Side-chain changes in a minibinder against a baseplate protein J-like domain

The target was a baseplate protein J-like domain-containing protein.

Target sequence: MTWALEVPGVTRAWCRPHYMGLGTVGVFFMRDDDLNPVPDEQACATVKAYIERQRPVTAELYVFAPKPRAIDFDIRLSPDDEATRTAVVENLSDLLEREGALGVTVLESHLRQAISGALGERDHKLLQPVDDVALQPNEIPVMGAAKWQ

Starting binder: DDEIYEAEVLRRAPDAAEFRLTNRTAGRSTRVFVYLAGGEPVIESTGPLDDDEKTLAAVIFFRIWEANRAQ

Here is the predicted structure of the unmutated complex.
């Protein structure tokens, strides 16, 4: 078997037992290799039909697209130049990609660590978010806008 | 009630995938391999899988099968 690192399709999936109440199961998935990684209703229906055809249903199956939660940043940066801003945004985006998952809490301390690790950063203040960002059970974090003070 | 399972694809081929399956509540991870043998899905793992974990494996397998048909 020869493994390839890039094939279009599902790259992440989640299962929440009892998501719609007892006796149910909620399944969420992403197509991270697509231009729009969030599946549409048709993709969800197709996955549901496939799963139901392949195995006996022991719980009522629901298939959902995750809801993107954009996290906006308000940062005072020193030095505040374009190269340092870019490095900060890249590090924050990489953090959300690495640690982001369905319904996670994005840790404020990890956000500060990512900003501090940016090439060229000497000091900063994270003005927003001021605390951990708790996501809803169906949400996935994505990089939002960055504002510079 | 707040149980959540996560599957992340580590490697994939047109007819196979290796993924990490995590029970986030328990903090345990298992390596899982899904592939076609004679047109039928085969699931191999480093330990036993419960019904919810098998459902996630089916999602991964379906996407491999769908990608093959799209060619």
């Amino acid at each position: 078997m020869t493994w390839a690192l890039e094939v279009p399709g599902v790259t992440r999936a989640w299962c929440r037992p009892h998501y719609m109440g007892l006796g149910t199961v909620g399944v969420f998935f992403m197509r991270d290799d697509d231009l729009n990684p969030v599946p549409d209703e048709q993709a969800c229906a197709t996955v549901k039909a496939y799963i139901e055809r392949q195995r006996p249903v022991t719980a009522e199956l629901y298939v959902f697209a995750p809801k993107p939660r954009a996290i906006d940043f308000d940062i005072r940066l020193s030095p505040d130049d374009e190269a340092t801003r870019t490095a900060v945004v890249e590090n924050l985006s990489d953090l959300l990609e690495r640690e982001g998952a369905l319904g996670v809490t994005v840790l404020e301390s990890h956000l500060r660590q990512a900003i501090s690790g940016a090439l060229g950063e000497r000091d900063h203040k994270l003005l927003q978010p001021v605390d951990d960002v708790a996501l809803q059970p169906n949400e996935i974090p994505v990089m939002g806008a960055a504002k510079w003070q | 009630d707040d149980e959540i399972y996560e599957a992340e694809v580590l490697r994939r081929a047109p007819d196979a995938a290796e993924f990490r399956l995590t029970n986030r509540t328990a903090g345990r991870s298992t390596r899982v391999f899904v592939y076609l043998a004679g047109g039928e899905p085969v699931i191999e793992s480093t330990g036993p899988l419960d019904d919810d974990e098998k459902t996630l494996a089916a999602v991964i397998f379906f996407r491999i099968w769908e990608a093959n048909r799209a060619q």

All structures and effects described here came from comparing computed models, and none was measured.

The first design made the change Ile4→Trp in a binder loop, where the isoleucine lay against the target's Trp14, Arg16 and Leu102. This was expected to hurt. The binder could no longer be placed reliably, perhaps because an indole is too bulky for that spot, and the starting sequence remained the working design.

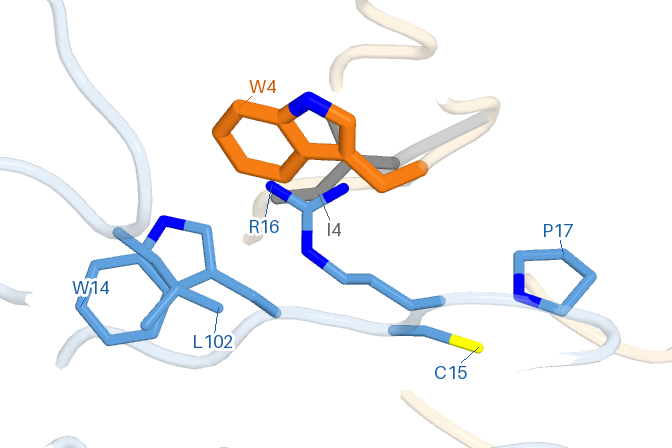
Ile4→Trp near target Trp14, Arg16 and Leu102, with the old side chain gray, the new one orange and the target's residues blue. These views use one predicted model apiece and draw its polar contacts as dashes; a bond that most other predictions lack is treated as absent in the text.

Next came Glu3→Phe + Arg12→Glu. The binder's Glu3 rested on target Pro17. Its Arg12, in the first strand, paired backbones with target Ala4, contacted Val7 and formed a salt bridge with Asp33. No real difference was expected. Phe3 still met Pro17, while Glu12 kept the backbone pairing and reached target Arg31. With both an acid and a base nearby, the position seemed able to take either charge.

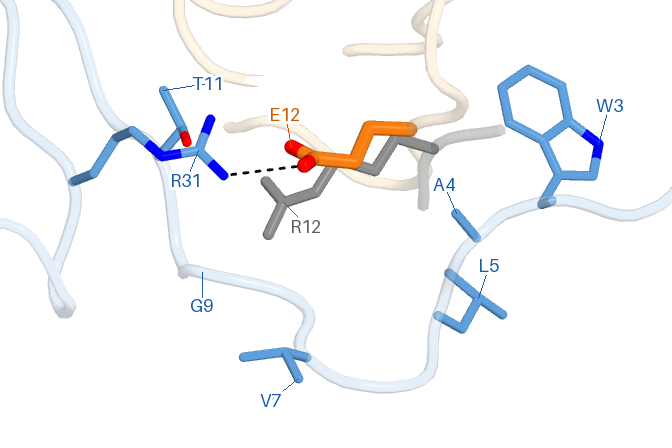
Arg12→Glu with target Ala4, Val7 and Arg31.

Arg12→Phe + Tyr35→Met replaced the same arginine, along with a third-strand tyrosine that had no consistent target contact. This design was expected to perform much like the working one. The binder's Phe12 gave up the bonds to target Ala4 and Asp33 but settled against Leu5, Val7 and Pro8, so nonpolar contact may have compensated. Met35 stayed out of the interface.

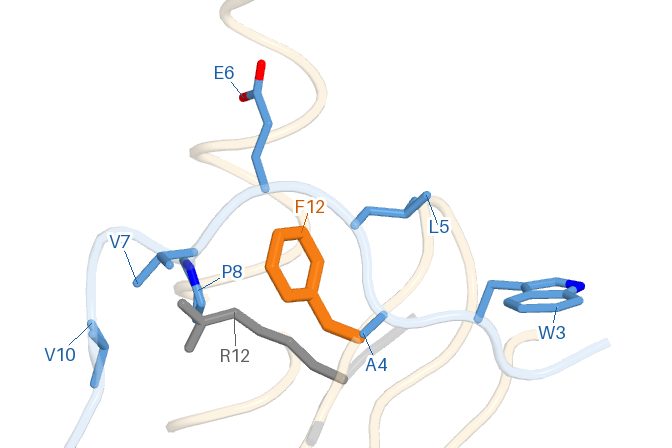
Arg12→Phe with target Leu5, Val7 and Pro8.

Glu3→Asp + Val9→Ile altered the binder's contact with target Pro17 and a first-strand valine that leaned on target Thr11 and paired backbones with it. The combination was expected to hurt, and it gave no dependable model of the complex. An extra methyl group might crowd the paired strands, but the shortened acid could equally have been responsible.

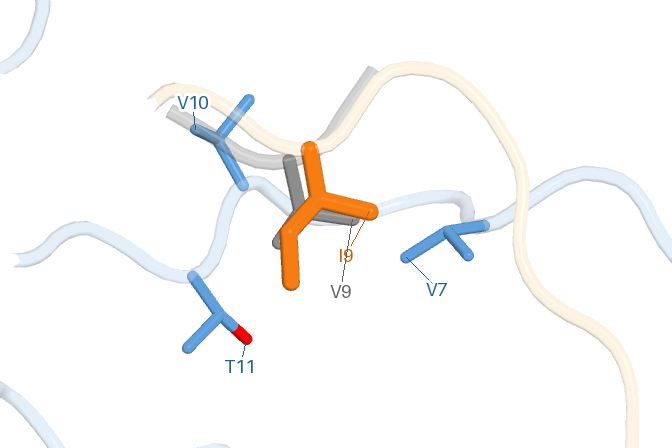
Val9→Ile with target Val7, Val10 and Thr11.

In Asp1→Phe + Ile60→Leu, both old residues were marginal: the binder's terminal Asp1 grazed target Pro17, and Ile60 in its helix grazed Val10. The expected effect was neutral. Phe1 found no lasting partner, while Leu60 reached target Ala13 and Phe29. New contacts evidently did not guarantee a better design.

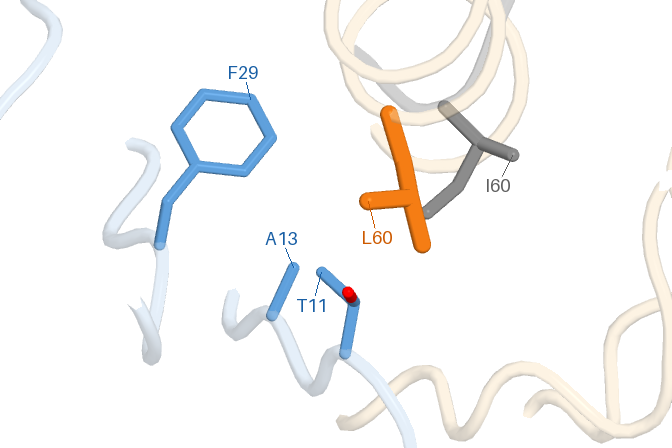
Ile60→Leu with target Thr11, Ala13 and Phe29, the old binder overlaid on the new pose.

Glu6→Lys + Ile60→Thr changed that isoleucine again, together with a first-strand glutamate that lay against target Trp14 and hydrogen-bonded to it. These changes were expected to hurt badly, leaving the binder without a reliable placement. Lysine cannot accept a hydrogen bond as glutamate does, and threonine puts a hydroxyl in nonpolar surroundings, so either may have contributed.

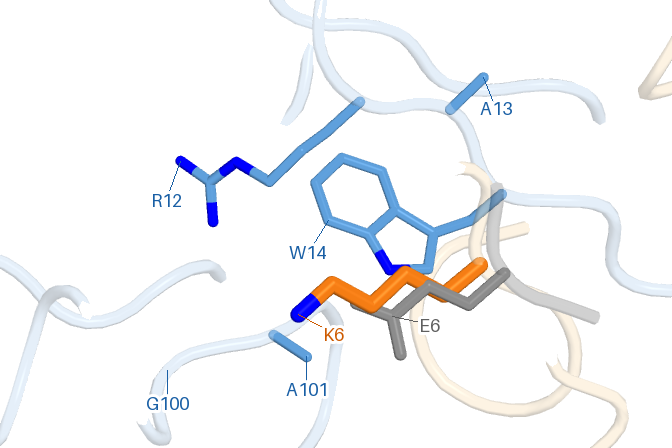
Glu6→Lys near target Arg12, Ala13 and Trp14, the variant overlaid on the earlier design's pose.

Thr55→Ile concerned a binder helix residue that only brushed the target's Val27, Arg55 and Leu61. It was expected to help and became part of the working design. The isoleucine reached target Val25, and elsewhere binder Ala13 picked up target Thr2. Trading a hydroxyl for a longer hydrocarbon branch probably filled this largely nonpolar patch better.

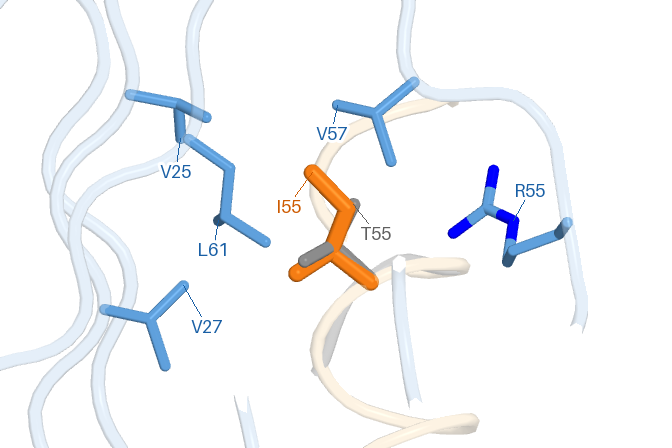
Thr55→Ile with target Val25, Val27, Arg55 and Leu61.

Asp52→Met + Leu56→Glu stayed on that face of the binder's helix. Asp52 touched target Cys15, and Leu56 covered Ala13, Trp14 and Cys15. Here the changes were expected to hurt severely, and no trustworthy pose emerged. Burying a carboxylate in place of the leucine was the likelier cause, though the methionine was never tested alone.

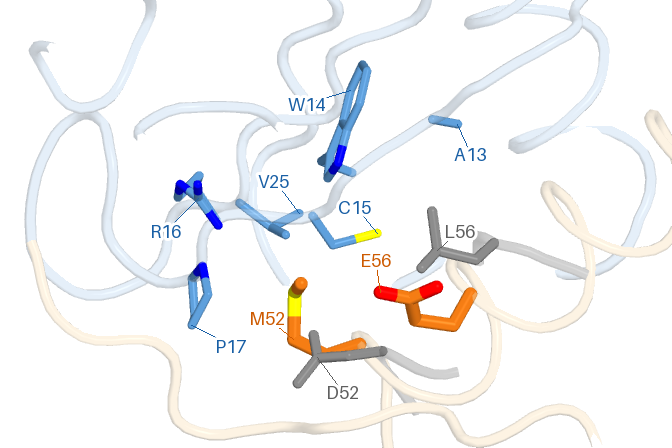
Asp52→Met + Leu56→Glu with target Ala13, Trp14, Cys15 and Pro17.

Arg11→Pro replaced a residue in the binder's first strand that lay on target Trp3. It was expected to hurt a great deal. Proline lost that contact, and neighboring binder Arg12 lost its bonds to target Ala4 and Asp33. Since Phe12 had managed without those bonds, the cost may have come from leaving Trp3 and distorting the strand, as proline lacks a backbone NH and restricts the chain's shape.

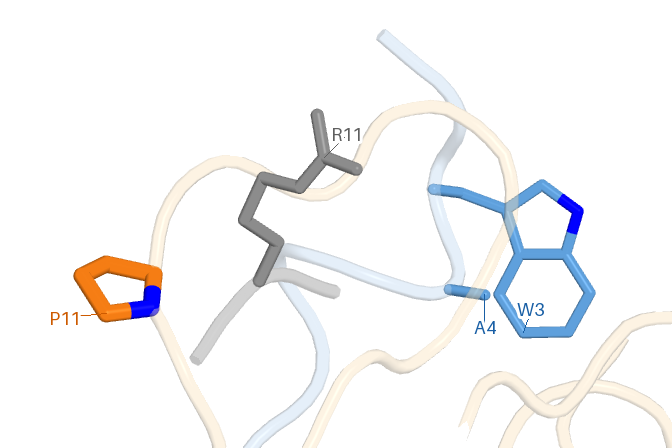
Arg11→Pro with target Trp3 and Ala4.

Glu18→Tyr involved the binder's second strand, where the glutamate by then only skimmed target Trp3. The change was expected to hurt. Tyrosine did make fuller contact with Trp3, but binder Arg12 lost target Asp33 and binder Asp52 lost Cys15, while other contacts appeared. These mixed shifts did not clearly explain the result.

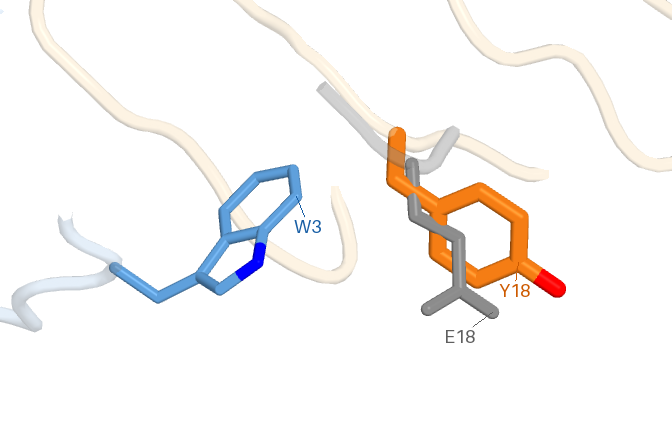
Glu18→Tyr with target Trp3.

With Ala7→Trp, the change fell on a small first-strand residue whose backbone paired with target Ala13. This was expected to hurt heavily, and the model no longer settled on a convincing complex. There was probably no room for so large a ring where the two strands met.

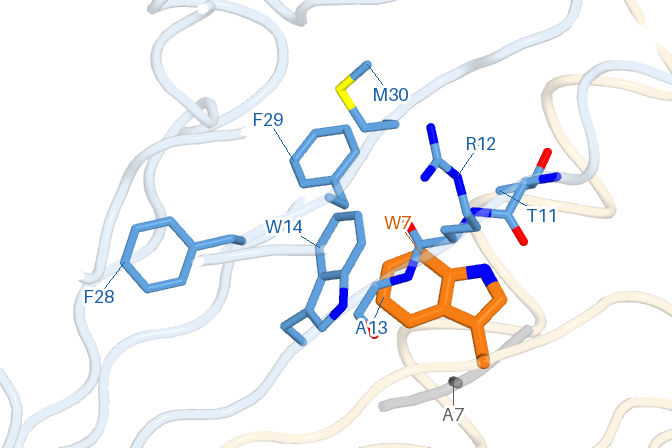
Ala7→Trp near target Ala13, Phe29 and Met30, the variant overlaid on the earlier design's pose.

Asp52→Tyr + Lys54→Glu changed the binder's helix, where Asp52 touched target Cys15 and Lys54 made glancing contact with target Arg55. The pair was expected to help greatly, and both joined Ile55 in the working design. Tyr52 spread across target Cys15, Pro17 and Val25, while Glu54 formed a salt bridge with Arg55. A ring covering a nonpolar patch and an attraction replacing like charges were both plausible gains, but their shares could not be separated.

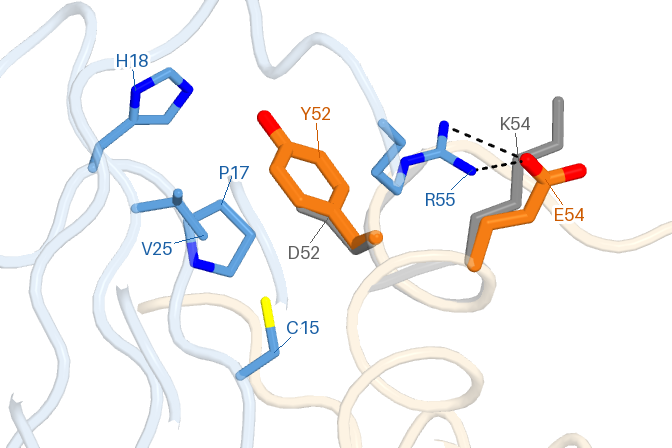
Asp52→Tyr + Lys54→Glu with target Cys15, Pro17, Val25 and Arg55.

Further along the binder's helix came Ala58→Glu + Arg63→Tyr. Ala58 sat against target Ile51, and Arg63 hydrogen-bonded to the backbone of target Val7 and Val10. The design was expected to hurt the interface considerably. Glu58 did form a salt bridge with target Arg55, and Tyr63 met Gly9, Val10, Phe29 and Arg31. However, the arginine's backbone bonds were gone and binder Ile55 came off Val25, losses that may have outweighed the new contacts.

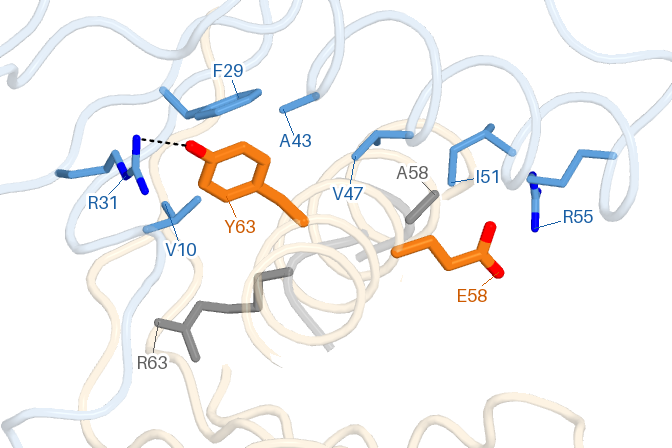
Arg63→Tyr + Ala58→Glu with target Val10, Phe29, Arg31, Ile51 and Arg55, the old binder overlaid on the new pose.

Tyr52→Thr + Arg63→Lys replaced the binder's ring over target Cys15, Pro17 and Val25 and the arginine bonded to the Val7 and Val10 backbone. Both together were expected to hurt sharply. Thr52 reached only Cys15, Lys63 bonded to the backbone of target Met30 instead, and binder Ile55 again lost Val25. Threonine was probably too small to cover the patch, and lysine may have been unable to reproduce arginine's spread of hydrogen bond donors.

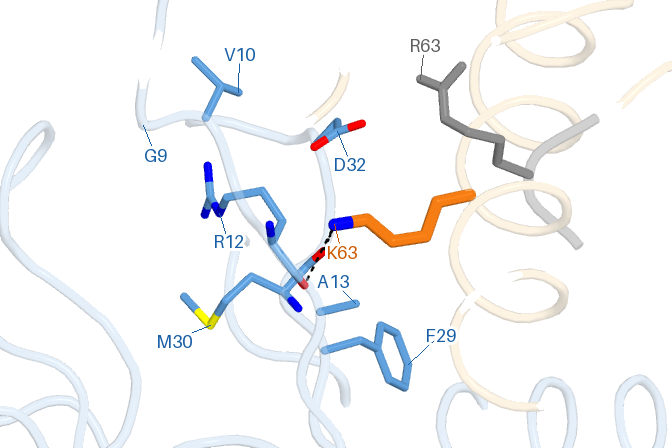
Arg63→Lys with target Val10, Phe29 and Met30.

Glu8→Asp + Tyr52→Phe shortened a first-strand acid that lay against target Arg12 and removed the hydroxyl from the ring over Cys15, Pro17 and Val25. This was expected to hurt substantially. Yet Phe52 kept the same partners, and Asp8 formed a salt bridge with the target's Arg12. The binder's own Arg12 switched from target Asp33 to Asp32, and its Arg63 lost the bond to Val10. The contacts did not account well for so large an effect.

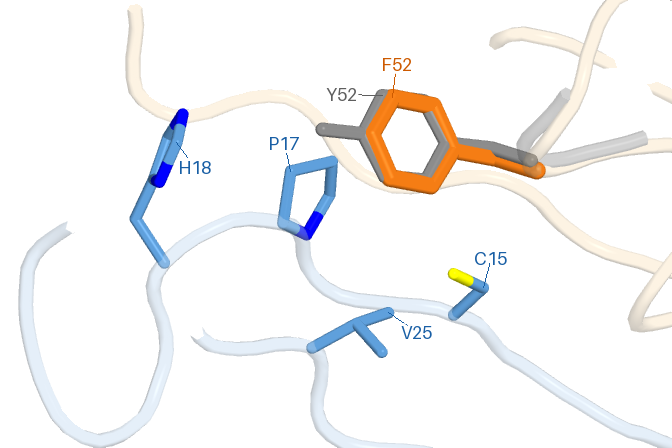
Tyr52→Phe with target Cys15, Pro17, His18 and Val25.

Phe61→Leu + Ala70→Arg changed a binder helix residue resting on target Tyr50 and another near the C-terminus with no regular target contact. The pair was expected to help, and both were kept. Leu61 still met Tyr50, and binder Arg63 gained side-chain contact with target Val10. Arg70 ended up near the like-charged target Arg31, so the reason was not obvious, although the smaller leucine may have let the helix seat better.

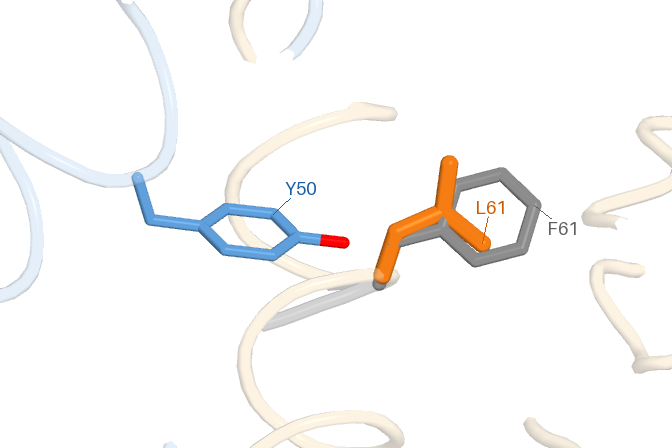
Phe61→Leu with target Tyr50.

That design was the best overall and was predicted to be far better than the start, with a confidently modelled interface. It carried Asp52→Tyr + Lys54→Glu + Thr55→Ile + Phe61→Leu + Ala70→Arg.

Final binder: DDEIYEAEVLRRAPDAAEFRLTNRTAGRSTRVFVYLAGGEPVIESTGPLDDYEEILAAVILFRIWEANRRQ

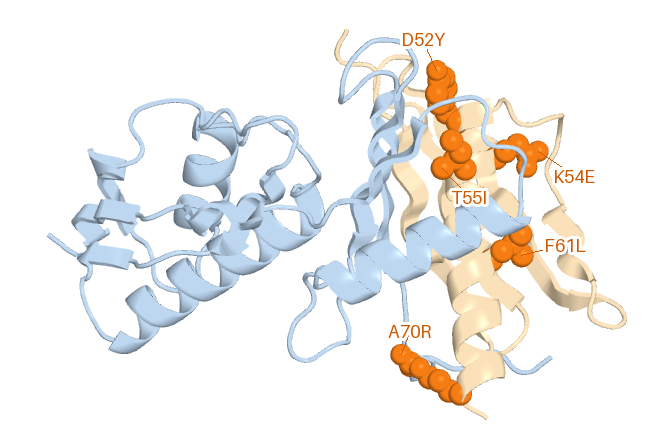
The whole final complex, with the target pale blue, the binder pale orange and the side chains that differ from the start as orange spheres.

For this target, the predictions favored a binder strand paired along the target's backbone, with binder Tyr5, Ala7, Val9 and Arg12 meeting target Cys15, Ala13, Thr11 and Ala4. Position 7 was best left small, with isoleucine at 4, glutamate at 6 by target Trp14 and arginine at 11 on target Trp3. Position 12 was more forgiving, accepting an acid or an aromatic ring.

On the binder's helix, they favored Tyr52, Ile55 and Leu56 over the target patch around Cys15, Pro17 and Val25, and the largely nonpolar Ala58, Val59, Leu61, Phe62 and Trp65 around target Tyr50 and Ile51. Arginine at 63 suited the target backbone from Val7 to Val10. An acid at 54 complemented target Arg55, though that salt bridge was not among the final model's contacts.

The models argued against tryptophan at binder positions 4 and 7, proline at 11 and tyrosine at 18. Less certainly, since these came from paired changes, they also disfavored a charge at 56 and any replacement of Tyr52 or Arg63 that was tried.